The target is a DUF4031 domain-containing protein from Pseudomonadota.

Target sequence: MTVYVDRPRWRLGRMVMCHMAADSIPELHAMAEALGVRRWFQDKPGRPHYDISKATRARAVALGAREVSSRALIEALQRANK

Starting antibody Fv, numbered sequentially along each chain: VH: EVQLVQSGAEVKKPGESLKISCKGSGYTFTNYIIGWVRQMPGKGLEWMGMIFPGDSFTRYSPSFQGQVTISADKSITTAYLQWSSLKASDTAMYYCARFDNRDGMNAFAPWGQGTLVTVSS VL: DIVMTQTPLSSPVTLGQPASISCRSSQSLQRSDGDNDLSWLQQRPGQPPRLLIYKGSNRYSGVPDRFSGSGAGTDFTLKISRVEAEDVGVYYCMQTLLLPPTFGGGTKVEIK

Computed backbone of the complex, before any changes:
Amino acid sequence: MTVYVDRPRWRLGRMVMCHMAADSIPELHAMAEALGVRRWFQDKPGRPHYDISKATRARAVALGAREVSSRALIEALQRANK
Amino acid sequence: EVQLVQSGAEVKKPGESLKISCKGSGYTFTNYIIGWVRQMPGKGLEWMGMIFPGDSFTRYSPSFQGQVTISADKSITTAYLQWSSLKASDTAMYYCARFDNRDGMNAFAPWGQGTLVTVSS
Amino acid sequence: DIVMTQTPLSSPVTLGQPASISCRSSQSLQRSDGDNDLSWLQQRPGQPPRLLIYKGSNRYSGVPDRFSGSGAGTDFTLKISRVEAEDVGVYYCMQTLLLPPTFGGGTKVEIK
Repeated sequence: MTVYVDRPRWRLGRMVMCHMAADSIPELHAMAEALGVRRWFQDKPGRPHYDISKATRARAVALGAREVSSRALIEALQRANK
Repeated sequence: EVQLVQSGAEVKKPGESLKISCKGSGYTFTNYIIGWVRQMPGKGLEWMGMIFPGDSFTRYSPSFQGQVTISADKSITTAYLQWSSLKASDTAMYYCARFDNRDGMNAFAPWGQGTLVTVSS
Repeated sequence: DIVMTQTPLSSPVTLGQPASISCRSSQSLQRSDGDNDLSWLQQRPGQPPRLLIYKGSNRYSGVPDRFSGSGAGTDFTLKISRVEAEDVGVYYCMQTLLLPPTFGGGTKVEIK
């Protein structure tokens, strides 16, 4: 499993959001394209990710994204930055 | 037992509309993507598009974009494929299939039994 | 779109003998974790497709162990170790790595 989503816990405007990351940039962008995510929020230093809504998260899981804790997602991003 | 049961065979004329159905049972319908696949007589399989019934999010193959409409009614666990104006070239077998993403399987199972659509003048 | 090429188009086989079907993809189907998003389907005459193999080599539930899948990346093989009469039909490879999912052209297995 190479695409990960965490729990929807933080807010952006009116929406409850979660993070979507992947083991590689091509895999991350392929999932975003499949989801119809036209734009993604600003790339954070270190590892690019998408901030996605709860609805988009459910679609990602249906397309094969792995549900992980926020801690596990952060650990995966840290491993990729070394 | 997870099942997909499709509506019966159709014989239509060019220009007529048609909506065929795929009823899912034995699983949480809103959690899994349903794909639609065409098989023209004597030919291989072609992916037409898909729907996530949880919110009706759809994607179409470029070859079928604008040619068909995919929809779902989650209250009766049913997905649909429809044409506003059939052509003779729409004569084919149509399958629905569930995309199974569990444990990274990423494969279509089960498949519906198929719906034969015959369009002739 | 990822192009899937199957060979042979037809595989006439004597009962009890092996059959081997090749599938090549126009780009790698391997994810970063090593898994391959490649499935094999069987379509018996007059029947819907049936999943046989997922992730390149994993047998789906209820599939006899005479069916095996191998390969990685762009080259995949389905083998039937001892062909039985019920194995007659058309076999398809399918990729699910990228939208749109795409199929190979099919390989007809028949008894000679």

All structures and effects described here come from computational prediction, not from measurement.

## Trial 1: VL R31N

VL Arg31, in CDR-L1, rests against target Thr2. R31N ranks lower than the starting design, which remains the reference. The variant cannot be placed reliably on the target, but asparagine may be too short to keep the contact.

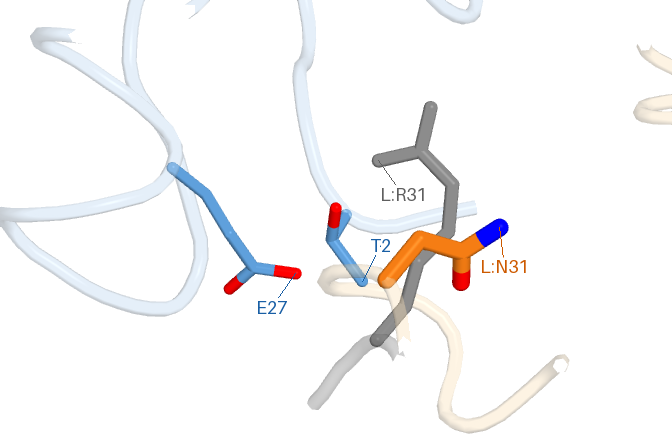
VL R31N overlaid on the reference pose near target Thr2 and Glu27, with the old side chain gray, the new one orange and target residues blue. Each close-up shows one of several predicted models, with close polar atoms joined by dashes; a bond that most other predictions lack is treated as absent in the text.

## Trial 2: VH R59L

VH Arg59, in CDR-H2, hydrogen-bonds to the backbone of target Glu33 and Ala34. R59L is expected to reduce affinity. No dependable pose emerges, though a leucine side chain cannot donate hydrogen bonds, which probably accounts for the loss.

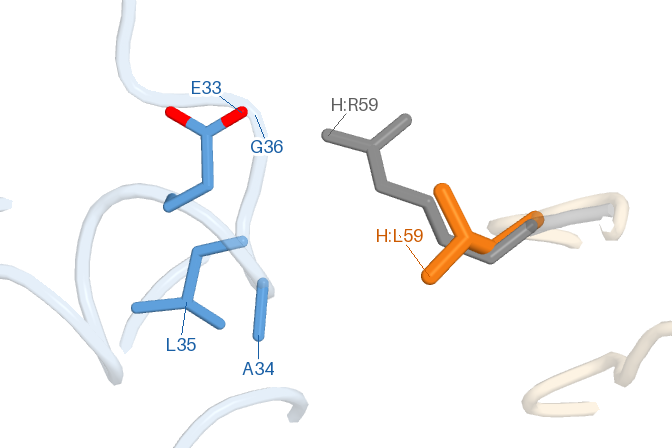
VH R59L overlaid on the reference pose near target Glu33 and Ala34.

## Trial 3: VL D33I

VL Asp33, in CDR-L1, touches target Met1 and Thr2 and hydrogen-bonds to the Met1 backbone. D33I leaves the ranking essentially unchanged, and the reference stays. Isoleucine lies against target Met1 and Asp23 without the hydrogen bond, suggesting that the bond is dispensable or that the new contacts compensate.

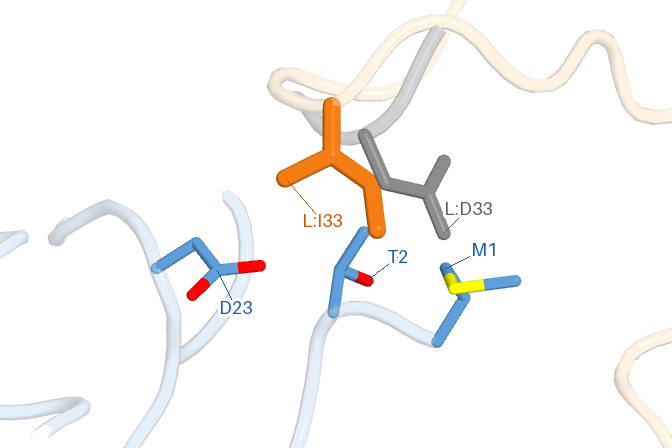
VL D33I with target Met1, Thr2 and Asp23.

## Trial 4: VH F57Q

The ring of VH Phe57, in CDR-H2, sits against target Leu35 and Arg59. The calculation disfavors F57Q. Glutamine's contacts are uncertain, but a flexible amide is probably a poor replacement for a broad nonpolar face.

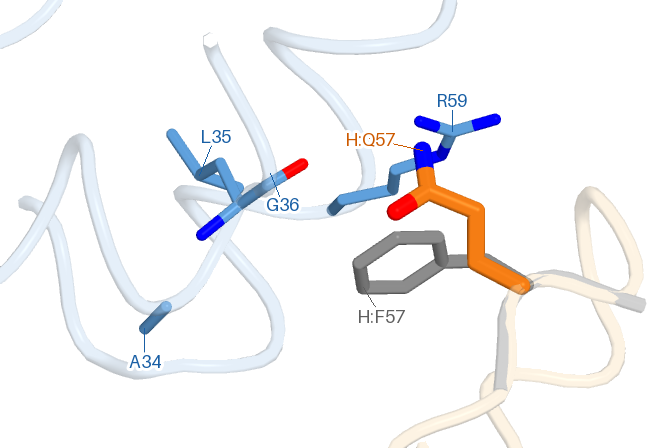
VH F57Q overlaid on the reference pose near target Leu35 and Arg59.

## Trial 5: VH D55W

VH Asp55, in CDR-H2, forms a salt bridge with target Arg59. With D55W the design ranks lower, and its placement is unreliable. Losing the charge pair is a likely cause, although the bulk of tryptophan could also matter.

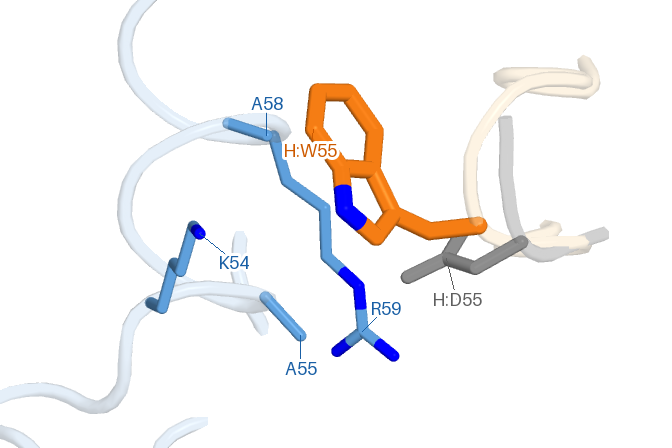
VH D55W overlaid on the reference pose near target Ala55, Ala58 and Arg59.

## Trial 6: VH F57E

F57E puts an acid in place of the VH ring that contacts target Leu35 and Arg59. This substitution is expected to reduce affinity and yields no trustworthy pose. Glutamate could in principle pair with the arginine, but taken with the glutamine result, the outcome suggests that nonpolar packing matters more here.

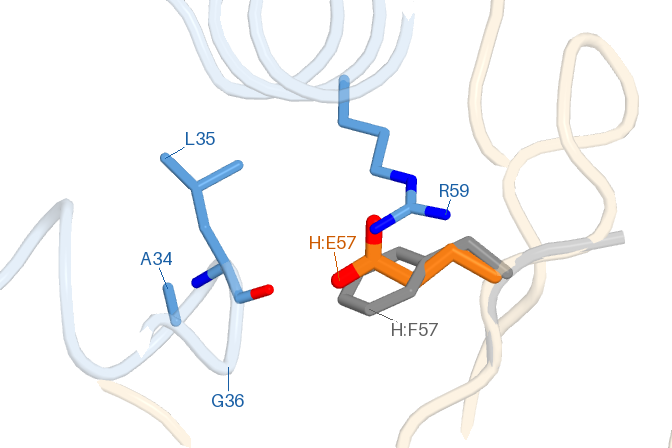
VH F57E overlaid on the reference pose near target Leu35 and Arg59.

## Trial 7: VL L99R

VL Leu99, in CDR-L3, makes a nonpolar contact with Ala34 in a target helix. L99R is disfavored by the calculation. The new arrangement is unclear, but a long, charged side chain plausibly fits this small hydrophobic spot poorly.

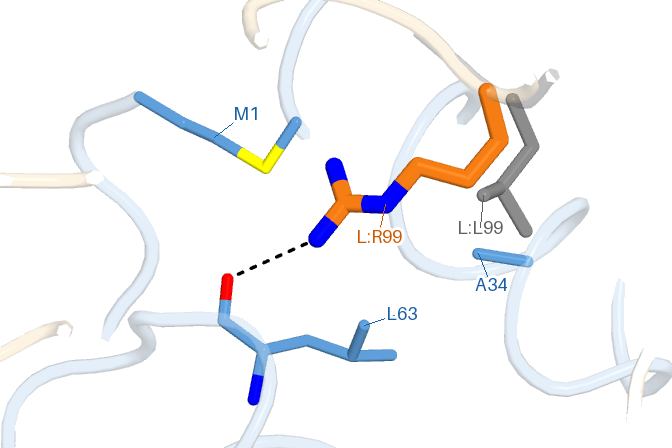
VL L99R with target Met1, Ala34 and Leu63.

## Trial 8: VH F99Y

VH Phe99, in CDR-H3, presses against target Leu63, and F99Y adds a hydroxyl to its ring. The variant ranks lower. Its geometry is uncertain; the hydroxyl may lack room or a hydrogen-bond partner beside the leucine.

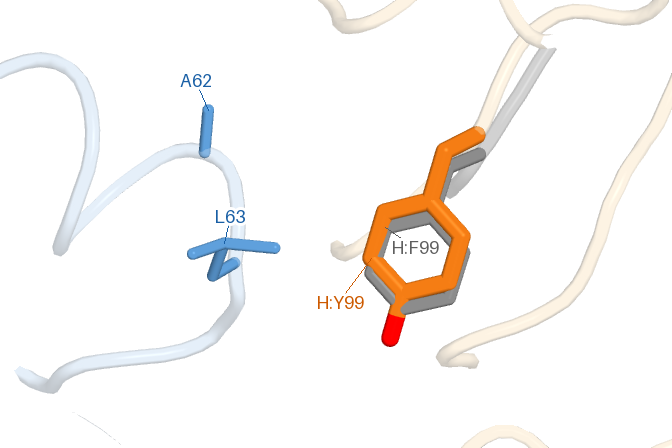
VH F99Y with target Ala62 and Leu63.

## Trial 9: VL D33Y

D33Y replaces the VL aspartate that contacts target Met1 and Thr2 with an aromatic residue. The calculation disfavors it and does not settle on a pose. Since isoleucine is tolerated without the hydrogen bond to Met1, the ring's size or shape is the likelier problem.

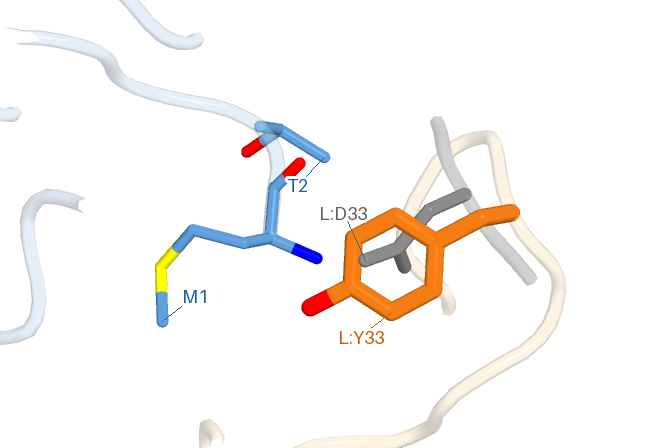
VL D33Y overlaid on the reference pose near target Met1 and Thr2.

## Trial 10: VH G104F

VH Gly104, in CDR-H3, only grazes target Met1. G104F is expected to reduce affinity, so the starting design is still the reference. No new contacts can be assigned with confidence. The ring may crowd the interface, or the loop may need glycine's flexibility.

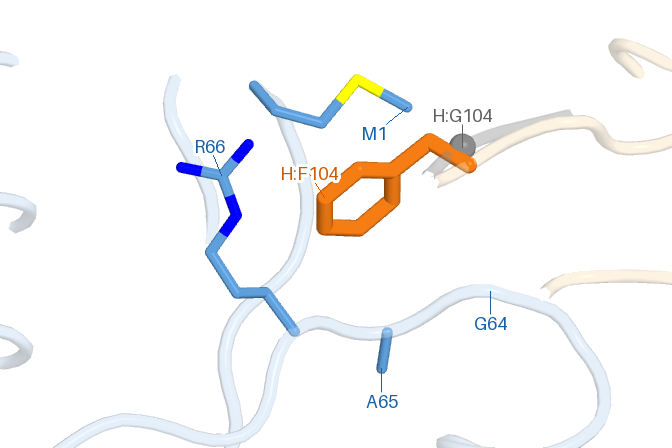
VH G104F with target Met1, Gly64, Ala65 and Arg66.

## Trial 11: VH N101G

VH Asn101, in CDR-H3, hydrogen-bonds to the backbone of target Val61 and touches Ala62. N101G ranks far higher and becomes the reference.

Gly101 makes a backbone-to-backbone hydrogen bond with target Ala62. Neighboring VH Arg102 gains contact with target Val61, while VH Met50 loses contact with target Leu63. Removing the side chain probably lets the loop settle closer to the end of this target helix, where backbone groups are available for bonding.

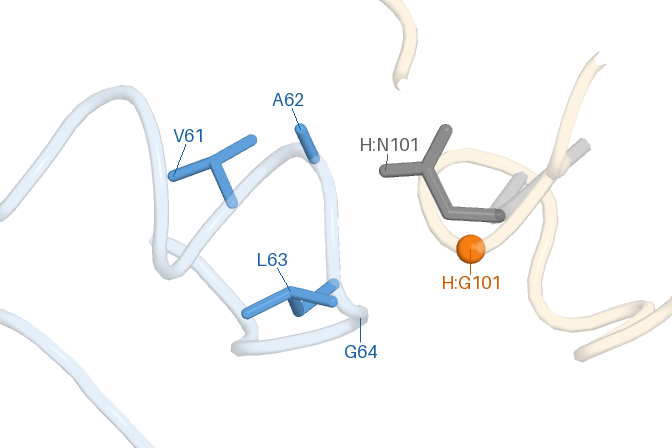
VH N101G with target Val61, Ala62, Leu63 and Gly64.

## Trial 12: VH R102I

In the new reference, VH Arg102 lies against target Val61. R102I is strongly disfavored by the calculation, with no reliable pose. Hydrophobicity alone seems insufficient: the site may need arginine's reach or charge, or the loop may not accommodate a β-branched residue.

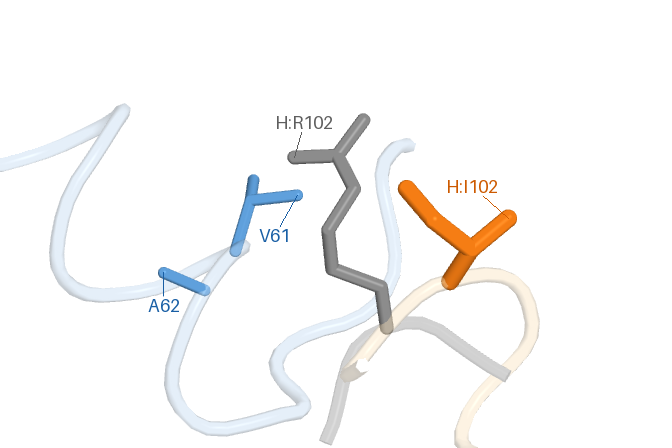
VH R102I with target Val61 and Ala62.

## Trial 13: VL D33N

VL Asp33 still touches target Met1 and Thr2 and bonds to the Met1 backbone. D33N, which keeps the size but removes the charge, is expected to enhance affinity and joins VH N101G in the reference.

Asn33 retains only the Thr2 contact, and VL Arg31 now also reaches target Met1. A small neutral residue may be more comfortable than an acid near target Asp23, and its polarity may suit the site better than isoleucine does. The contacts alone do not explain the gain.

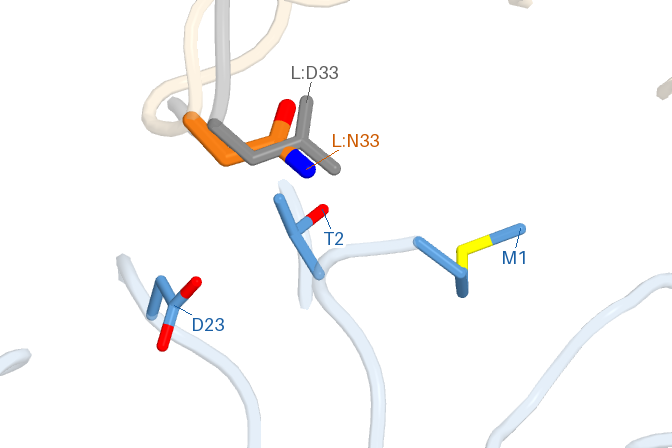
VL D33N with target Met1, Thr2 and Asp23.

## Trial 14: VH I33W

VH Ile33, in CDR-H1, contacts target Ala62 and Leu63. The calculation favors I33W, and it is carried into the reference.

Tryptophan keeps those contacts, extends to target Arg59 and hydrogen-bonds to that residue's backbone. VH Asp55 loses its packing against the same arginine but keeps the salt bridge. The indole probably helps by covering more of the helix while also supplying an NH donor.

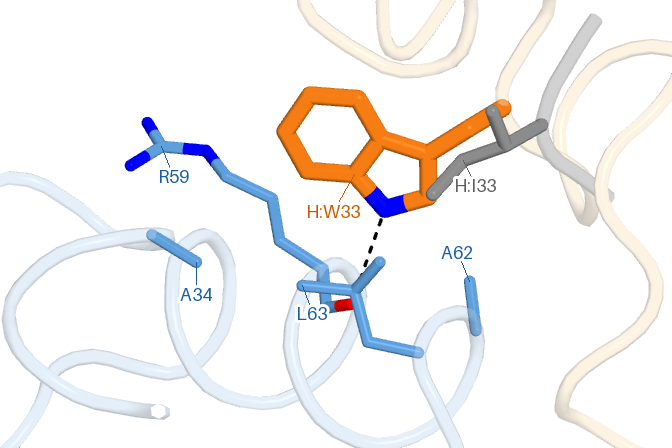
VH I33W with target Ala34, Arg59, Ala62 and Leu63.

## Trial 15: VL N33Y

VL Asn33 rests on target Thr2. N33Y ranks lower, so asparagine stays. Tyrosine contacts target Asp23 instead of Thr2. As with D33Y, the ring seems too large to sit well beside the target's N-terminus.

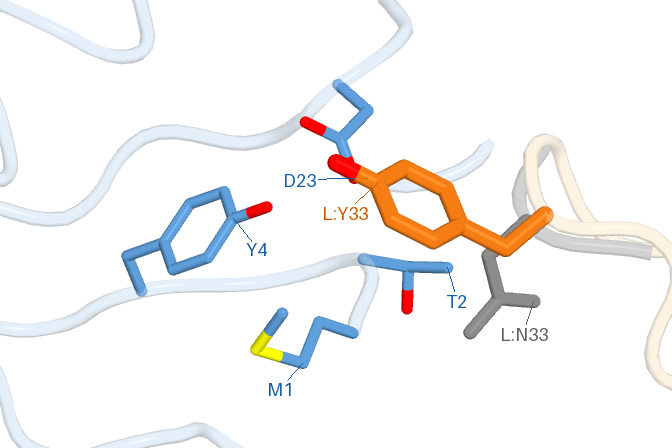
VL N33Y with target Met1, Thr2, Tyr4 and Asp23.

## Trial 16: VH R102E

VH Arg102 now lies along target Val61 and Ala62. Reversing its charge with R102E is expected to reduce affinity sharply, and the reference is kept. The variant's pose is unresolved. Glutamate and isoleucine both lack arginine's length and positive charge, so either property could be what matters.

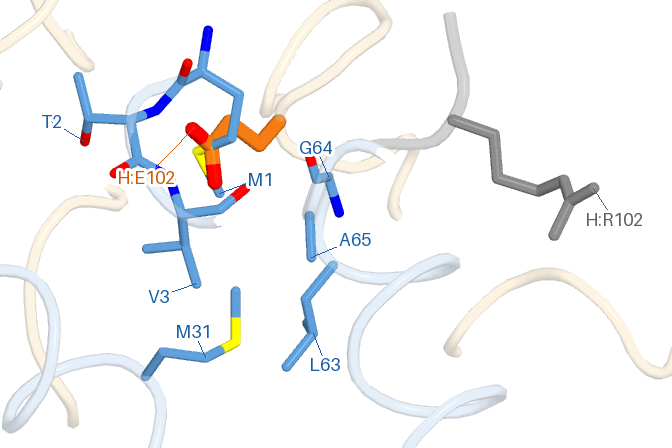
VH R102E overlaid on the reference pose, with target Met1, Val3, Leu63 and Gly64 among the residues drawn.

## The resulting design

The best design carries VH I33W + VH N101G + VL D33N. It ranks far higher than the start, and its interface is predicted with confidence.

Final sequence: VH: EVQLVQSGAEVKKPGESLKISCKGSGYTFTNYWIGWVRQMPGKGLEWMGMIFPGDSFTRYSPSFQGQVTISADKSITTAYLQWSSLKASDTAMYYCARFDGRDGMNAFAPWGQGTLVTVSS VL: DIVMTQTPLSSPVTLGQPASISCRSSQSLQRSNGDNDLSWLQQRPGQPPRLLIYKGSNRYSGVPDRFSGSGAGTDFTLKISRVEAEDVGVYYCMQTLLLPPTFGGGTKVEIK

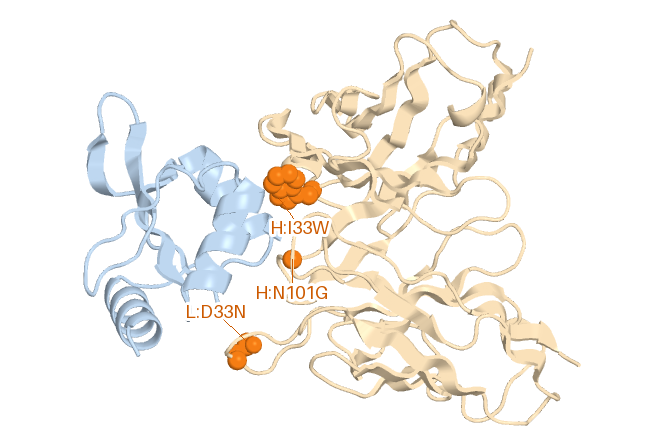
The whole final complex, with the target pale blue, the binder pale orange and the side chains that differ from the start as orange spheres.

## What this target wants

The predictions favor aromatic cover over the target helix that carries Ala58, Arg59, Ala62 and Leu63, supplied by VH Trp33, Phe52, Phe57 and Phe99. At the end of that helix, they favor glycine at VH 101 for a backbone hydrogen bond, followed by arginine at VH 102.

Around this core, they favor keeping VH Asp55 paired with target Arg59, VH Arg59 bonded to the backbone of target Glu33 and Ala34, and nonpolar VL Leu99 against target Ala34. Near the target's N-terminus, the preference is for a long arginine at VL 31 and a small neutral amide at VL 33. VL Ser32 hydrogen-bonds to target Glu27 but, like VH Phe52, is untested by substitution.

The largest predicted penalties come from replacing VH Arg102 with isoleucine or glutamate. The calculation also argues against glutamine or glutamate at VH 57, a hydroxyl on VH Phe99, arginine at VL 99, and bulky rings at VH 55, VH 104 or VL 33.